# Antibody Fv variants against peptidylprolyl isomerase

The target was peptidylprolyl isomerase: MGVIREVLSAGDGQNFPKPGDQITMHYTGTLESGAKFDSSRDRNEPFVCNIGVGQLIKGWDEGVPQMSLGERAKLTISSDYGYGARGVPGLIPGGATLIFDVQLLKIN

The starting Fv, numbered sequentially along each chain (H: heavy, L: light, target residues unprefixed): VH: QVQLVQSGAEVKKPGSSVKVSCKASGYTNLVQISHWVRQAPGQGLEWIGVIEPAYGRPAYNQKFKGRATITADKSTSTAYMELSSLRSEDTAVYYCARLFVDILRIGYGFIVWGQGTLVTVSS VL: QIQLTQSPSSLSASVGDRVTITCSASSSINLDYWYQQKPGKAPKAWIYKTSNLASGVPSRFSGSGSGTDYTLTISSLQPEDFATYYCQQSNSYPFTFGGGTKVEIK

Structure prediction before any mutation:
Amino acid sequence: MGVIREVLSAGDGQNFPKPGDQITMHYTGTLESGAKFDSSRDRNEPFVCNIGVGQLIKGWDEGVPQMSLGERAKLTISSDYGYGARGVPGLIPGGATLIFDVQLLKIN
Amino acid sequence: QVQLVQSGAEVKKPGSSVKVSCKASGYTNLVQISHWVRQAPGQGLEWIGVIEPAYGRPAYNQKFKGRATITADKSTSTAYMELSSLRSEDTAVYYCARLFVDILRIGYGFIVWGQGTLVTVSS
Amino acid sequence: QIQLTQSPSSLSASVGDRVTITCSASSSINLDYWYQQKPGKAPKAWIYKTSNLASGVPSRFSGSGSGTDYTLTISSLQPEDFATYYCQQSNSYPFTFGGGTKVEIK
Repeated sequence: MGVIREVLSAGDGQNFPKPGDQITMHYTGTLESGAKFDSSRDRNEPFVCNIGVGQLIKGWDEGVPQMSLGERAKLTISSDYGYGARGVPGLIPGGATLIFDVQLLKIN
Repeated sequence: QVQLVQSGAEVKKPGSSVKVSCKASGYTNLVQISHWVRQAPGQGLEWIGVIEPAYGRPAYNQKFKGRATITADKSTSTAYMELSSLRSEDTAVYYCARLFVDILRIGYGFIVWGQGTLVTVSS
Repeated sequence: QIQLTQSPSSLSASVGDRVTITCSASSSINLDYWYQQKPGKAPKAWIYKTSNLASGVPSRFSGSGSGTDYTLTISSLQPEDFATYYCQQSNSYPFTFGGGTKVEIK
């Protein structure tokens, strides 16, 4: 339960986001079935946010700070760290496990 | 400020079909989830179904399954609802309602309604 | 399916009155929306997630509730509040609306 990180491509192993840092990411989100629900890569526009401050789904706020700069990882996020029993009606079923292929491109 | 513009009013005969369009004007990078709702004259609101292209399949109120078809065209930001085998009780204003949501940011989302499309079914 | 029962179905009140509209669900929910609809117009999102006012909604409106029982309150009714108000749930398919409460100004 929670978030499980699996490294797909190593980062620098030294520079990690701290709470409040601005990060730049690419991501692709899928359901366990492989069905895509969102992707910054499809928009050709990196996602920029502040991490670790409670503004993102819990799986990201806890999983992304474990990544070092340049790392690409798979985050497997249980529903209680994602969208819970409600899901996102029309997009993400209730109780869904979320799978994110993420890459940390820039810190600050 | 996103606005939804629907296709114009239609008069149809029983047994025919109608296809209503709903296009978003204005730019957004948010995920869009299109709902369809109807309102018969003097009546309340009735949900028909929903589509989100990334999920791959529409979902329907069982009352309309087999007669309603909801589709979308991402490139034009347009959703469609087609209702077949029309009857006089299908006379209603048909609304699109579109949820714009940031999947990752908690609390980022809003819903917009189109102006409505009157479909009149009469012989 | 989840039924939403609104009460009253209609009401007539004076400017300045406190007005309360209820929405009762057949099973426990988190209420997704209250809509305001004026004659000939599309519904407008008025209150979302039980108690949050949509942009531009006057502070005289409030929403509350939990479980099966939800309310929309207008603390001091104004002439522009003449409308029909609908509650709506998106907890499970099919999504459903309450039957509406028509508010008239005396």

All structures and effects on binding described here were computed, and none was measured at the bench.

## CDR-L3 and the loop around Pro89

The first variant, L:serine 90 to leucine, made for an essentially unchanged binder in the prediction. Serine had only grazed Arg86 and Pro89, whereas leucine rested against the proline ring. Lost contacts from H:Ile103 to Ile92 and L:Tyr93 to Gly90 may have offset that gain. The start remained the parent sequence, which changed only when a variant outranked it.

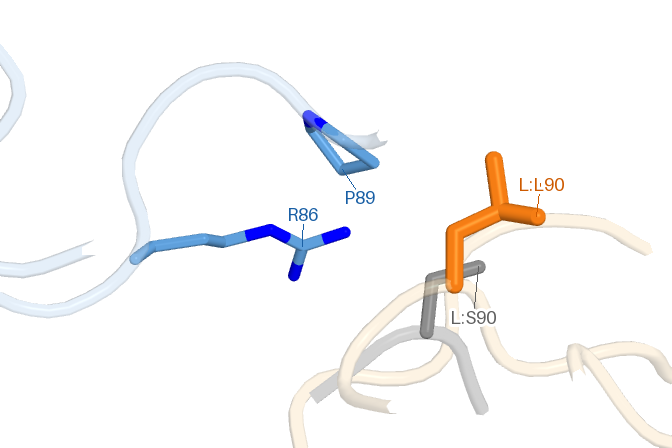
L:serine 90 to leucine, with the old side chain gray, the new one orange, and target residues Arg86 and Pro89 blue. Dashes in these pictures mark polar contacts in a single prediction; the text counts only contacts that most of the models share.

Pairing H:alanine 54 to valine with L:tyrosine 93 to phenylalanine was likely a wash. Neither residue at H:54, in CDR-H2, held a steady target contact. Phenylalanine lacks the tyrosine hydroxyl and gave up the hydrogen bond to the Gly90 backbone, which suggested that this bond was dispensable.

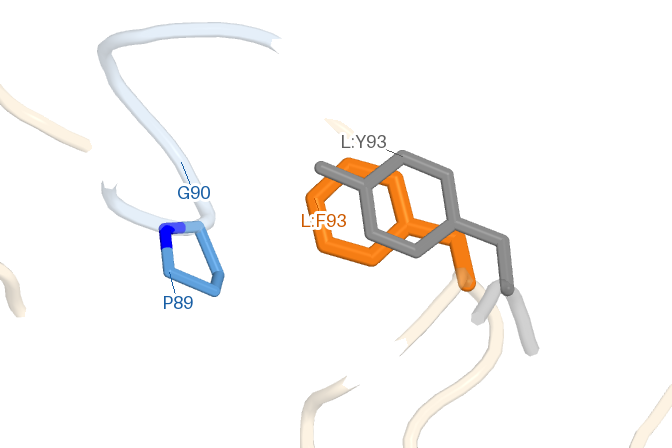
L:tyrosine 93 to phenylalanine, beside Pro89 and Gly90.

## CDR-H3, the aromatic pocket and its surroundings

The predicted consequence of H:leucine 104 to methionine was preserved binding. Leucine sat among Tyr27, Phe47, Ile57, Trp60 and Phe100, with a main-chain hydrogen bond to Ile57. Methionine lost the Ile57 interactions but kept the aromatic ones, so a flexible hydrophobic side chain apparently sufficed.

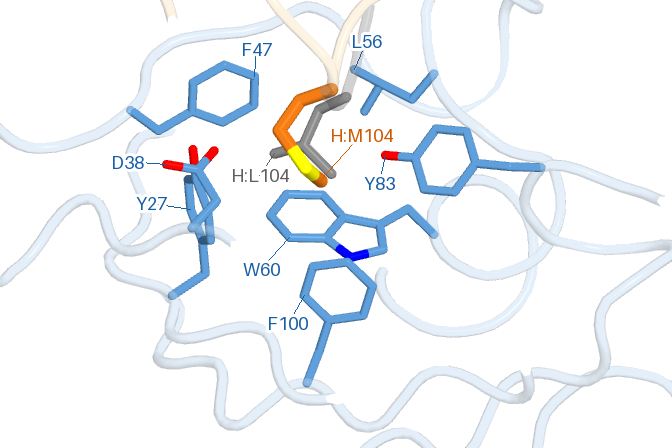
H:leucine 104 to methionine, among Tyr27, Phe47, Trp60 and Phe100.

Changing H:arginine 105 to tryptophan gave a binder modelled as about equal to the parent sequence. Arginine lay against Phe47 and hydrogen-bonded to the Val48 backbone. The indole kept Phe47 and traded that bond for packing against Cys49, Gln55 and Leu56. Contacts elsewhere shifted both ways, with H:Val101 reaching Val88 and H:Asn29 releasing Glu45.

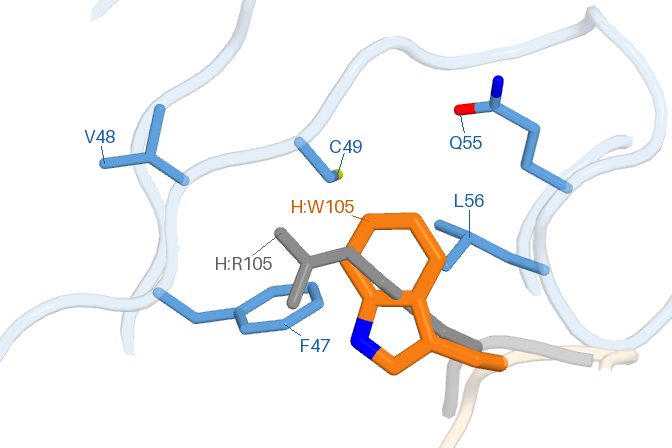
H:arginine 105 to tryptophan, with Phe47, Val48, Cys49, Gln55 and Leu56.

In CDR-H1, H:asparagine 29 to serine with H:isoleucine 33 to valine was probably neutral. The shorter serine lost the hydrogen bond to Glu45, while valine settled against Gly90 and Leu91, which isoleucine had only brushed. The light chain also gained contacts with Arg86, and the gains and losses may have cancelled.

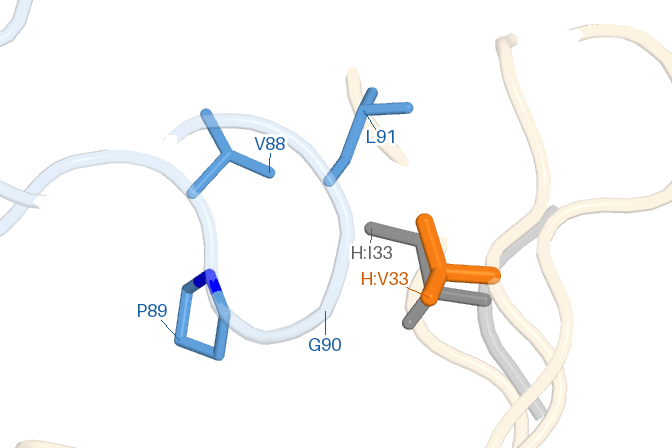
H:isoleucine 33 to valine, beside Val88, Pro89, Gly90 and Leu91.

Back in CDR-H3, H:isoleucine 106 to leucine left computed binding intact. The main-chain hydrogen bond with Gln55 survived, as did packing against Leu56, while the side chain exchanged Gln55 for Ile57. This target loop seemed to accept either branching pattern in an aliphatic residue of that size.

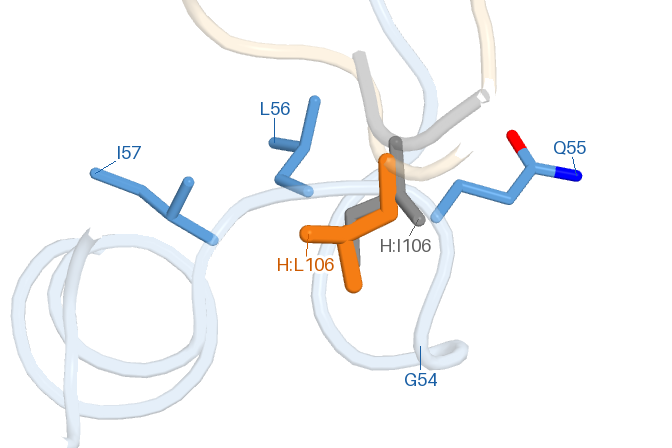
H:isoleucine 106 to leucine, with Gly54, Gln55, Leu56 and Ile57.

Together, H:arginine 105 to leucine and L:tyrosine 93 to glutamine made for a binder predicted to be much the same. Leucine touched Phe47 and Gln55 without bonding to Val48, and glutamine found no lasting contact to replace the bond to Gly90. Again, neither hydrogen bond looked essential.

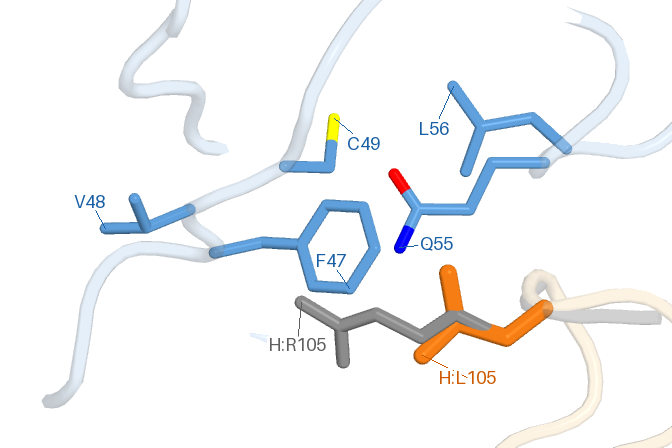
H:arginine 105 to leucine, near Phe47, Val48 and Gln55.

## The light chain at Arg86, and the Gln55 loop

Combining L:asparagine 30 to aspartate with L:serine 90 to leucine was likely an improvement, and both entered the parent sequence. In CDR-L1, asparagine had scarcely reached Arg86, but aspartate formed a salt bridge with it. L:Leu90 packed against Pro89 and bonded to Arg86 through its backbone, although contacts to Glu45, Gly90 and Ile92 were lost elsewhere. Since the leucine alone had been neutral, the added negative charge probably made the difference, by itself or in concert with the leucine.

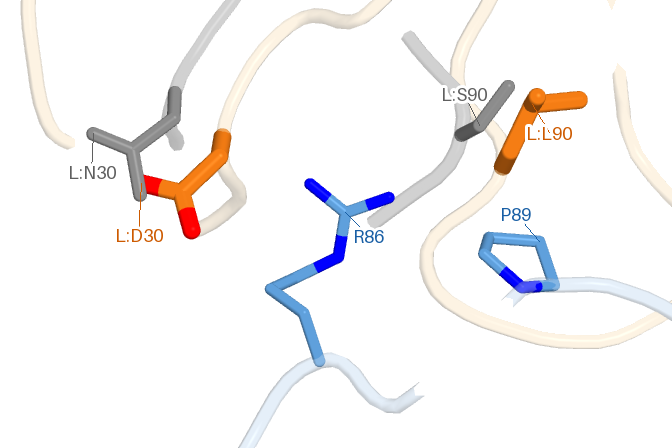
L:serine 90 to leucine and L:asparagine 30 to aspartate, with Arg86 and Pro89.

The modelled consequence of L:aspartate 32 to tryptophan was weakened binding. This aspartate had also formed a salt bridge with Arg86, whereas tryptophan made no stable contact, and the L:Leu90 backbone bond to the arginine disappeared too. A bulky neutral ring was apparently a poor replacement for a carboxylate facing a positive charge.

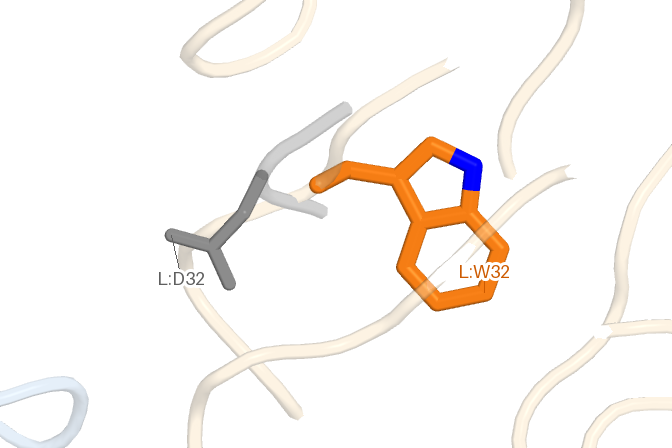
L:aspartate 32 to tryptophan, with the old binder laid onto the new pose and no target residue close enough to draw.

Substituting H:isoleucine 106 to tryptophan along with L:asparagine 91 to arginine made for a worse predicted binder. Tryptophan retained only the Ile57 contact, losing Leu56 and both the packing and the main-chain bond with Gln55. In CDR-L3, asparagine had lain against Arg86, but arginine did not engage the target, perhaps through charge repulsion. Either substitution, or both, could have been responsible.

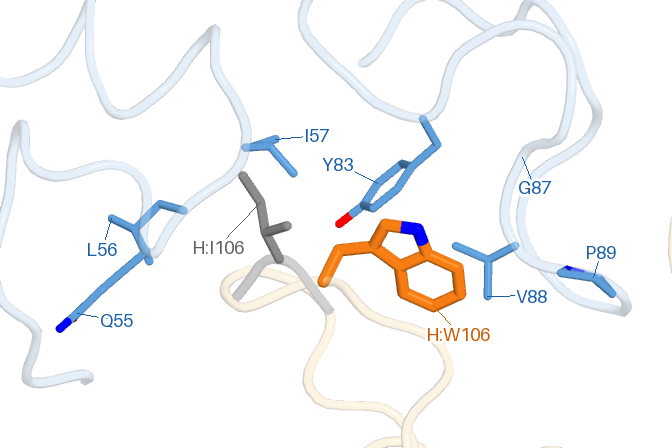
H:isoleucine 106 to tryptophan, with Gln55, Leu56, Ile57 and Tyr83.

## CDR-H2 and CDR-H3

In CDR-H2, H:proline 53 to isoleucine was likely a step forward, and it joined the parent sequence. Neither residue made steady contact with the target. Elsewhere, H:Arg57 gained a hydrogen bond to the Lys36 backbone, H:Asn29 regained its bond to Glu45, and H:Ile33 packed against Leu91. Removing proline's backbone constraint may have let the neighbouring loops settle differently.

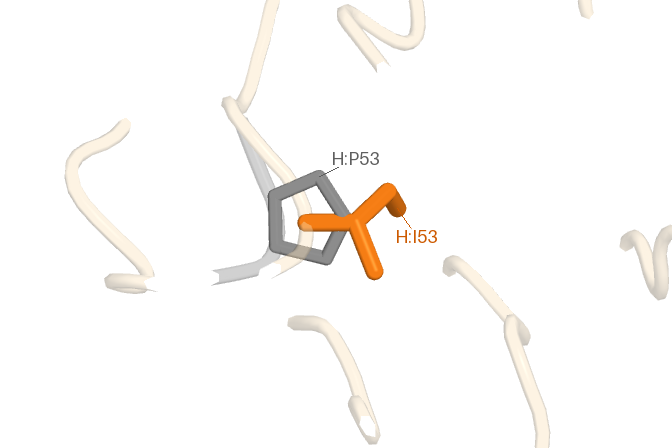
H:proline 53 to isoleucine, with no target residue near enough to show.

With H:leucine 104 to phenylalanine, predicted binding weakened. The ring still met Tyr27, Phe47 and Trp60 and added Leu56, but it lost Phe100 and the main-chain bond with Ile57. CDR-H1 contacts to Glu45, Asp38 and Leu91 also fell away. Methionine had lost the Ile57 bond without penalty, so the likelier problem was fitting a larger, rigid side chain into the pocket.

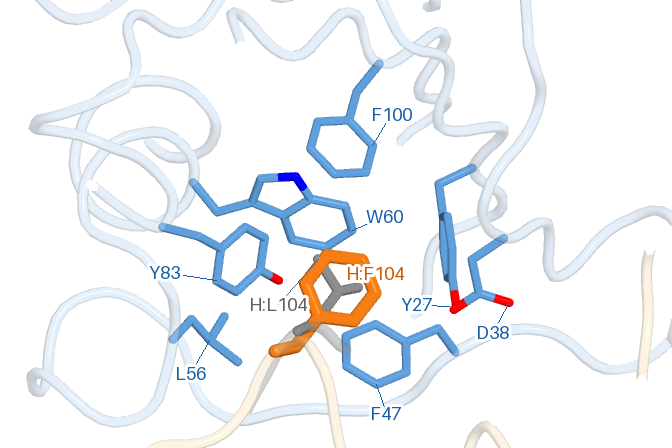
H:leucine 104 to phenylalanine, among Tyr27, Phe47, Leu56, Trp60 and Phe100.

Against the target, H:tyrosine 108 to serine made for a better binder by computation and was carried forward. This CDR-H3 position had no persistent target contact before or after, and the only change elsewhere was that L:Asp30 stopped packing against Arg86 while keeping its salt bridge. The contacts did not explain the gain.

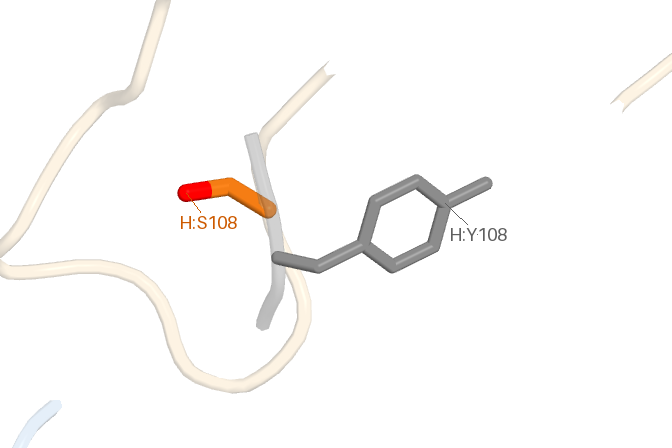
H:tyrosine 108 to serine, with the old binder superposed on the new pose and no target residue within drawing range.

Changing H:isoleucine 103 to serine was likely a setback. Isoleucine had spanned from Phe37 and Asp38 across to Tyr83, Val88 and Leu91. Serine stayed against Phe37 and Asp38, kept the backbone bond to Tyr83 and even added a hydrogen bond to Asp38, but it lost the remaining packing. The new polar contact apparently could not repay the loss of buried hydrophobic surface.

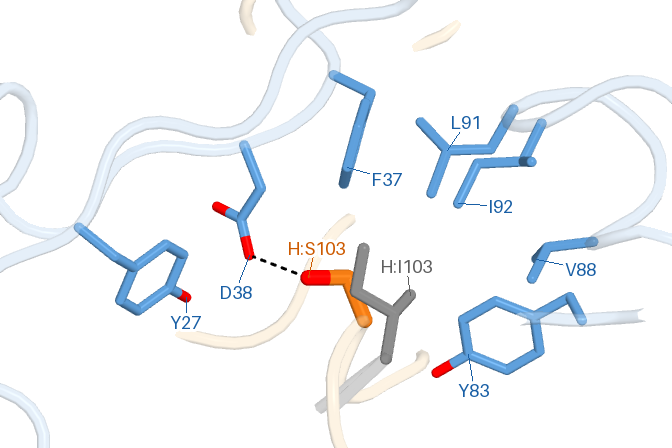
H:isoleucine 103 to serine, with Phe37, Asp38, Tyr83, Val88 and Leu91.

## The Pro89 and Gln55 loops

The expected consequence of L:phenylalanine 95 to tyrosine was preserved binding, so the parent sequence kept phenylalanine. Either CDR-L3 ring lay against Pro89, and tyrosine added a hydrogen bond to the Gly90 backbone. As at L:93, such a bond seemed to count for little, possibly because water serves that backbone equally well.

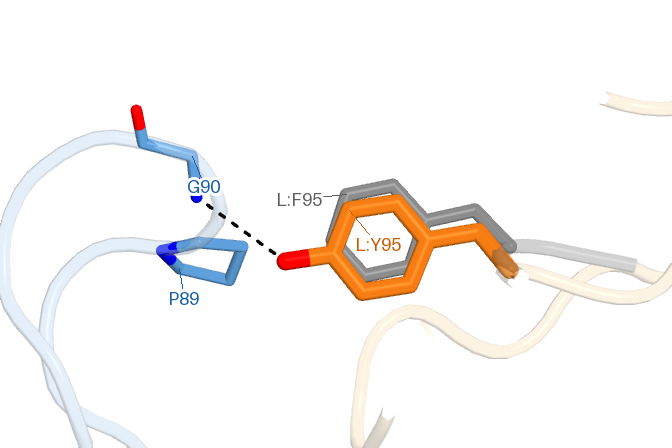
L:phenylalanine 95 to tyrosine, beside Pro89 and Gly90.

Taken together, L:leucine 90 to serine and L:asparagine 91 to serine made for a poorer binder in the model. L:Ser90 still touched Pro89 but lacked the backbone bond to Arg86, and L:Ser91 lost the asparagine's packing against that arginine. H:Ile103 also stopped packing against Tyr83, Val88 and Leu91, suggesting that the disturbance spread beyond the light chain. The shares of the two substitutions could not be separated.

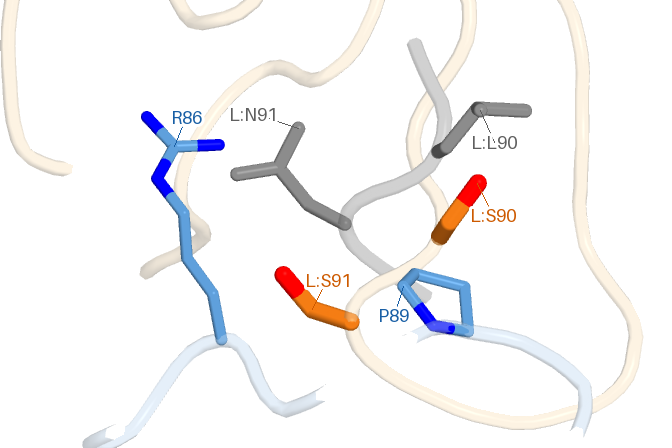
L:leucine 90 to serine and L:asparagine 91 to serine, with Arg86 and Pro89.

The substitution of H:isoleucine 106 to serine was likely a step back. Isoleucine had packed against Gln55 and Leu56 and made the main-chain bond with Gln55, whereas serine only skimmed the surface and lost that bond. Given that leucine had been tolerated, a medium-sized aliphatic side chain probably helped hold the backbone in place.

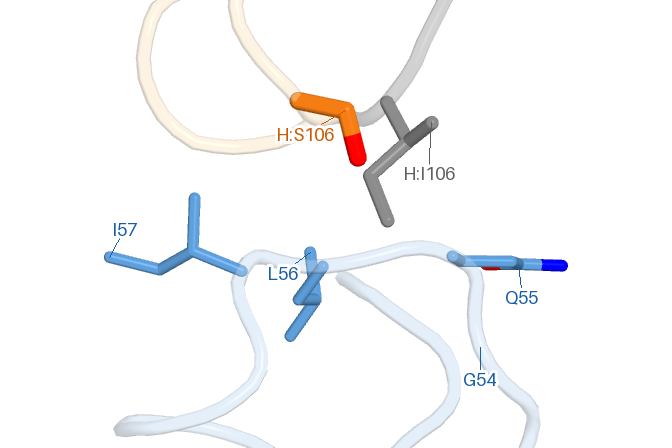
H:isoleucine 106 to serine, with Gly54, Gln55, Leu56 and Ile57.

## The interface as a whole

The best design combined L:asparagine 30 to aspartate, L:serine 90 to leucine, H:proline 53 to isoleucine and H:tyrosine 108 to serine. It ranked far above the start in the predictions, and its interface was modelled with confidence.

Its sequence was: VH: QVQLVQSGAEVKKPGSSVKVSCKASGYTNLVQISHWVRQAPGQGLEWIGVIEIAYGRPAYNQKFKGRATITADKSTSTAYMELSSLRSEDTAVYYCARLFVDILRIGSGFIVWGQGTLVTVSS VL: QIQLTQSPSSLSASVGDRVTITCSASSSIDLDYWYQQKPGKAPKAWIYKTSNLASGVPSRFSGSGSGTDYTLTISSLQPEDFATYYCQQLNSYPFTFGGGTKVEIK

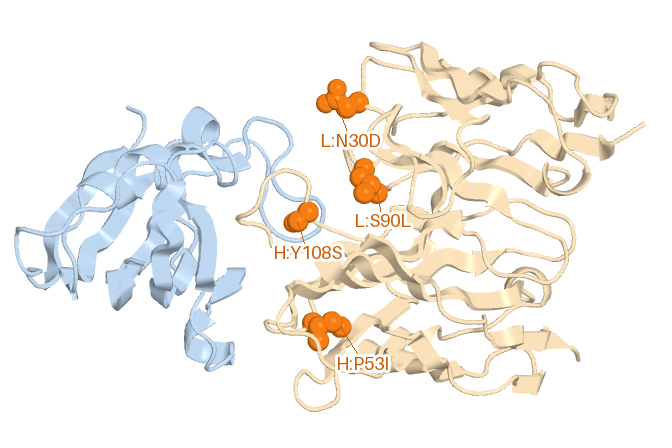
The whole final complex, with the target pale blue, the binder pale orange and side chains that differ from the start as orange spheres.

The predictions favored a hydrophobic CDR-H3 tip of the proper size: isoleucine at H:103 reaching from Phe37 to Leu91, leucine or methionine at H:104 in the aromatic pocket, and isoleucine or leucine at H:106 with its backbone bonded to Gln55. Around Arg86 they favored aspartates at L:30 and L:32, supported by the pair L:Leu90 and L:Asn91, with an aromatic ring at L:95 against Pro89. Away from direct contact, they preferred isoleucine to proline at H:53 and serine to tyrosine at H:108.

H:105 was permissive, with arginine, tryptophan and leucine all covering Phe47, and hydrogen bonds to the Gly90 backbone brought no clear predicted benefit. What the predictions argued against was shrinking H:103 or H:106 to serine, putting phenylalanine into the pocket at H:104, or replacing the carboxylate at L:32 with a bulky neutral ring.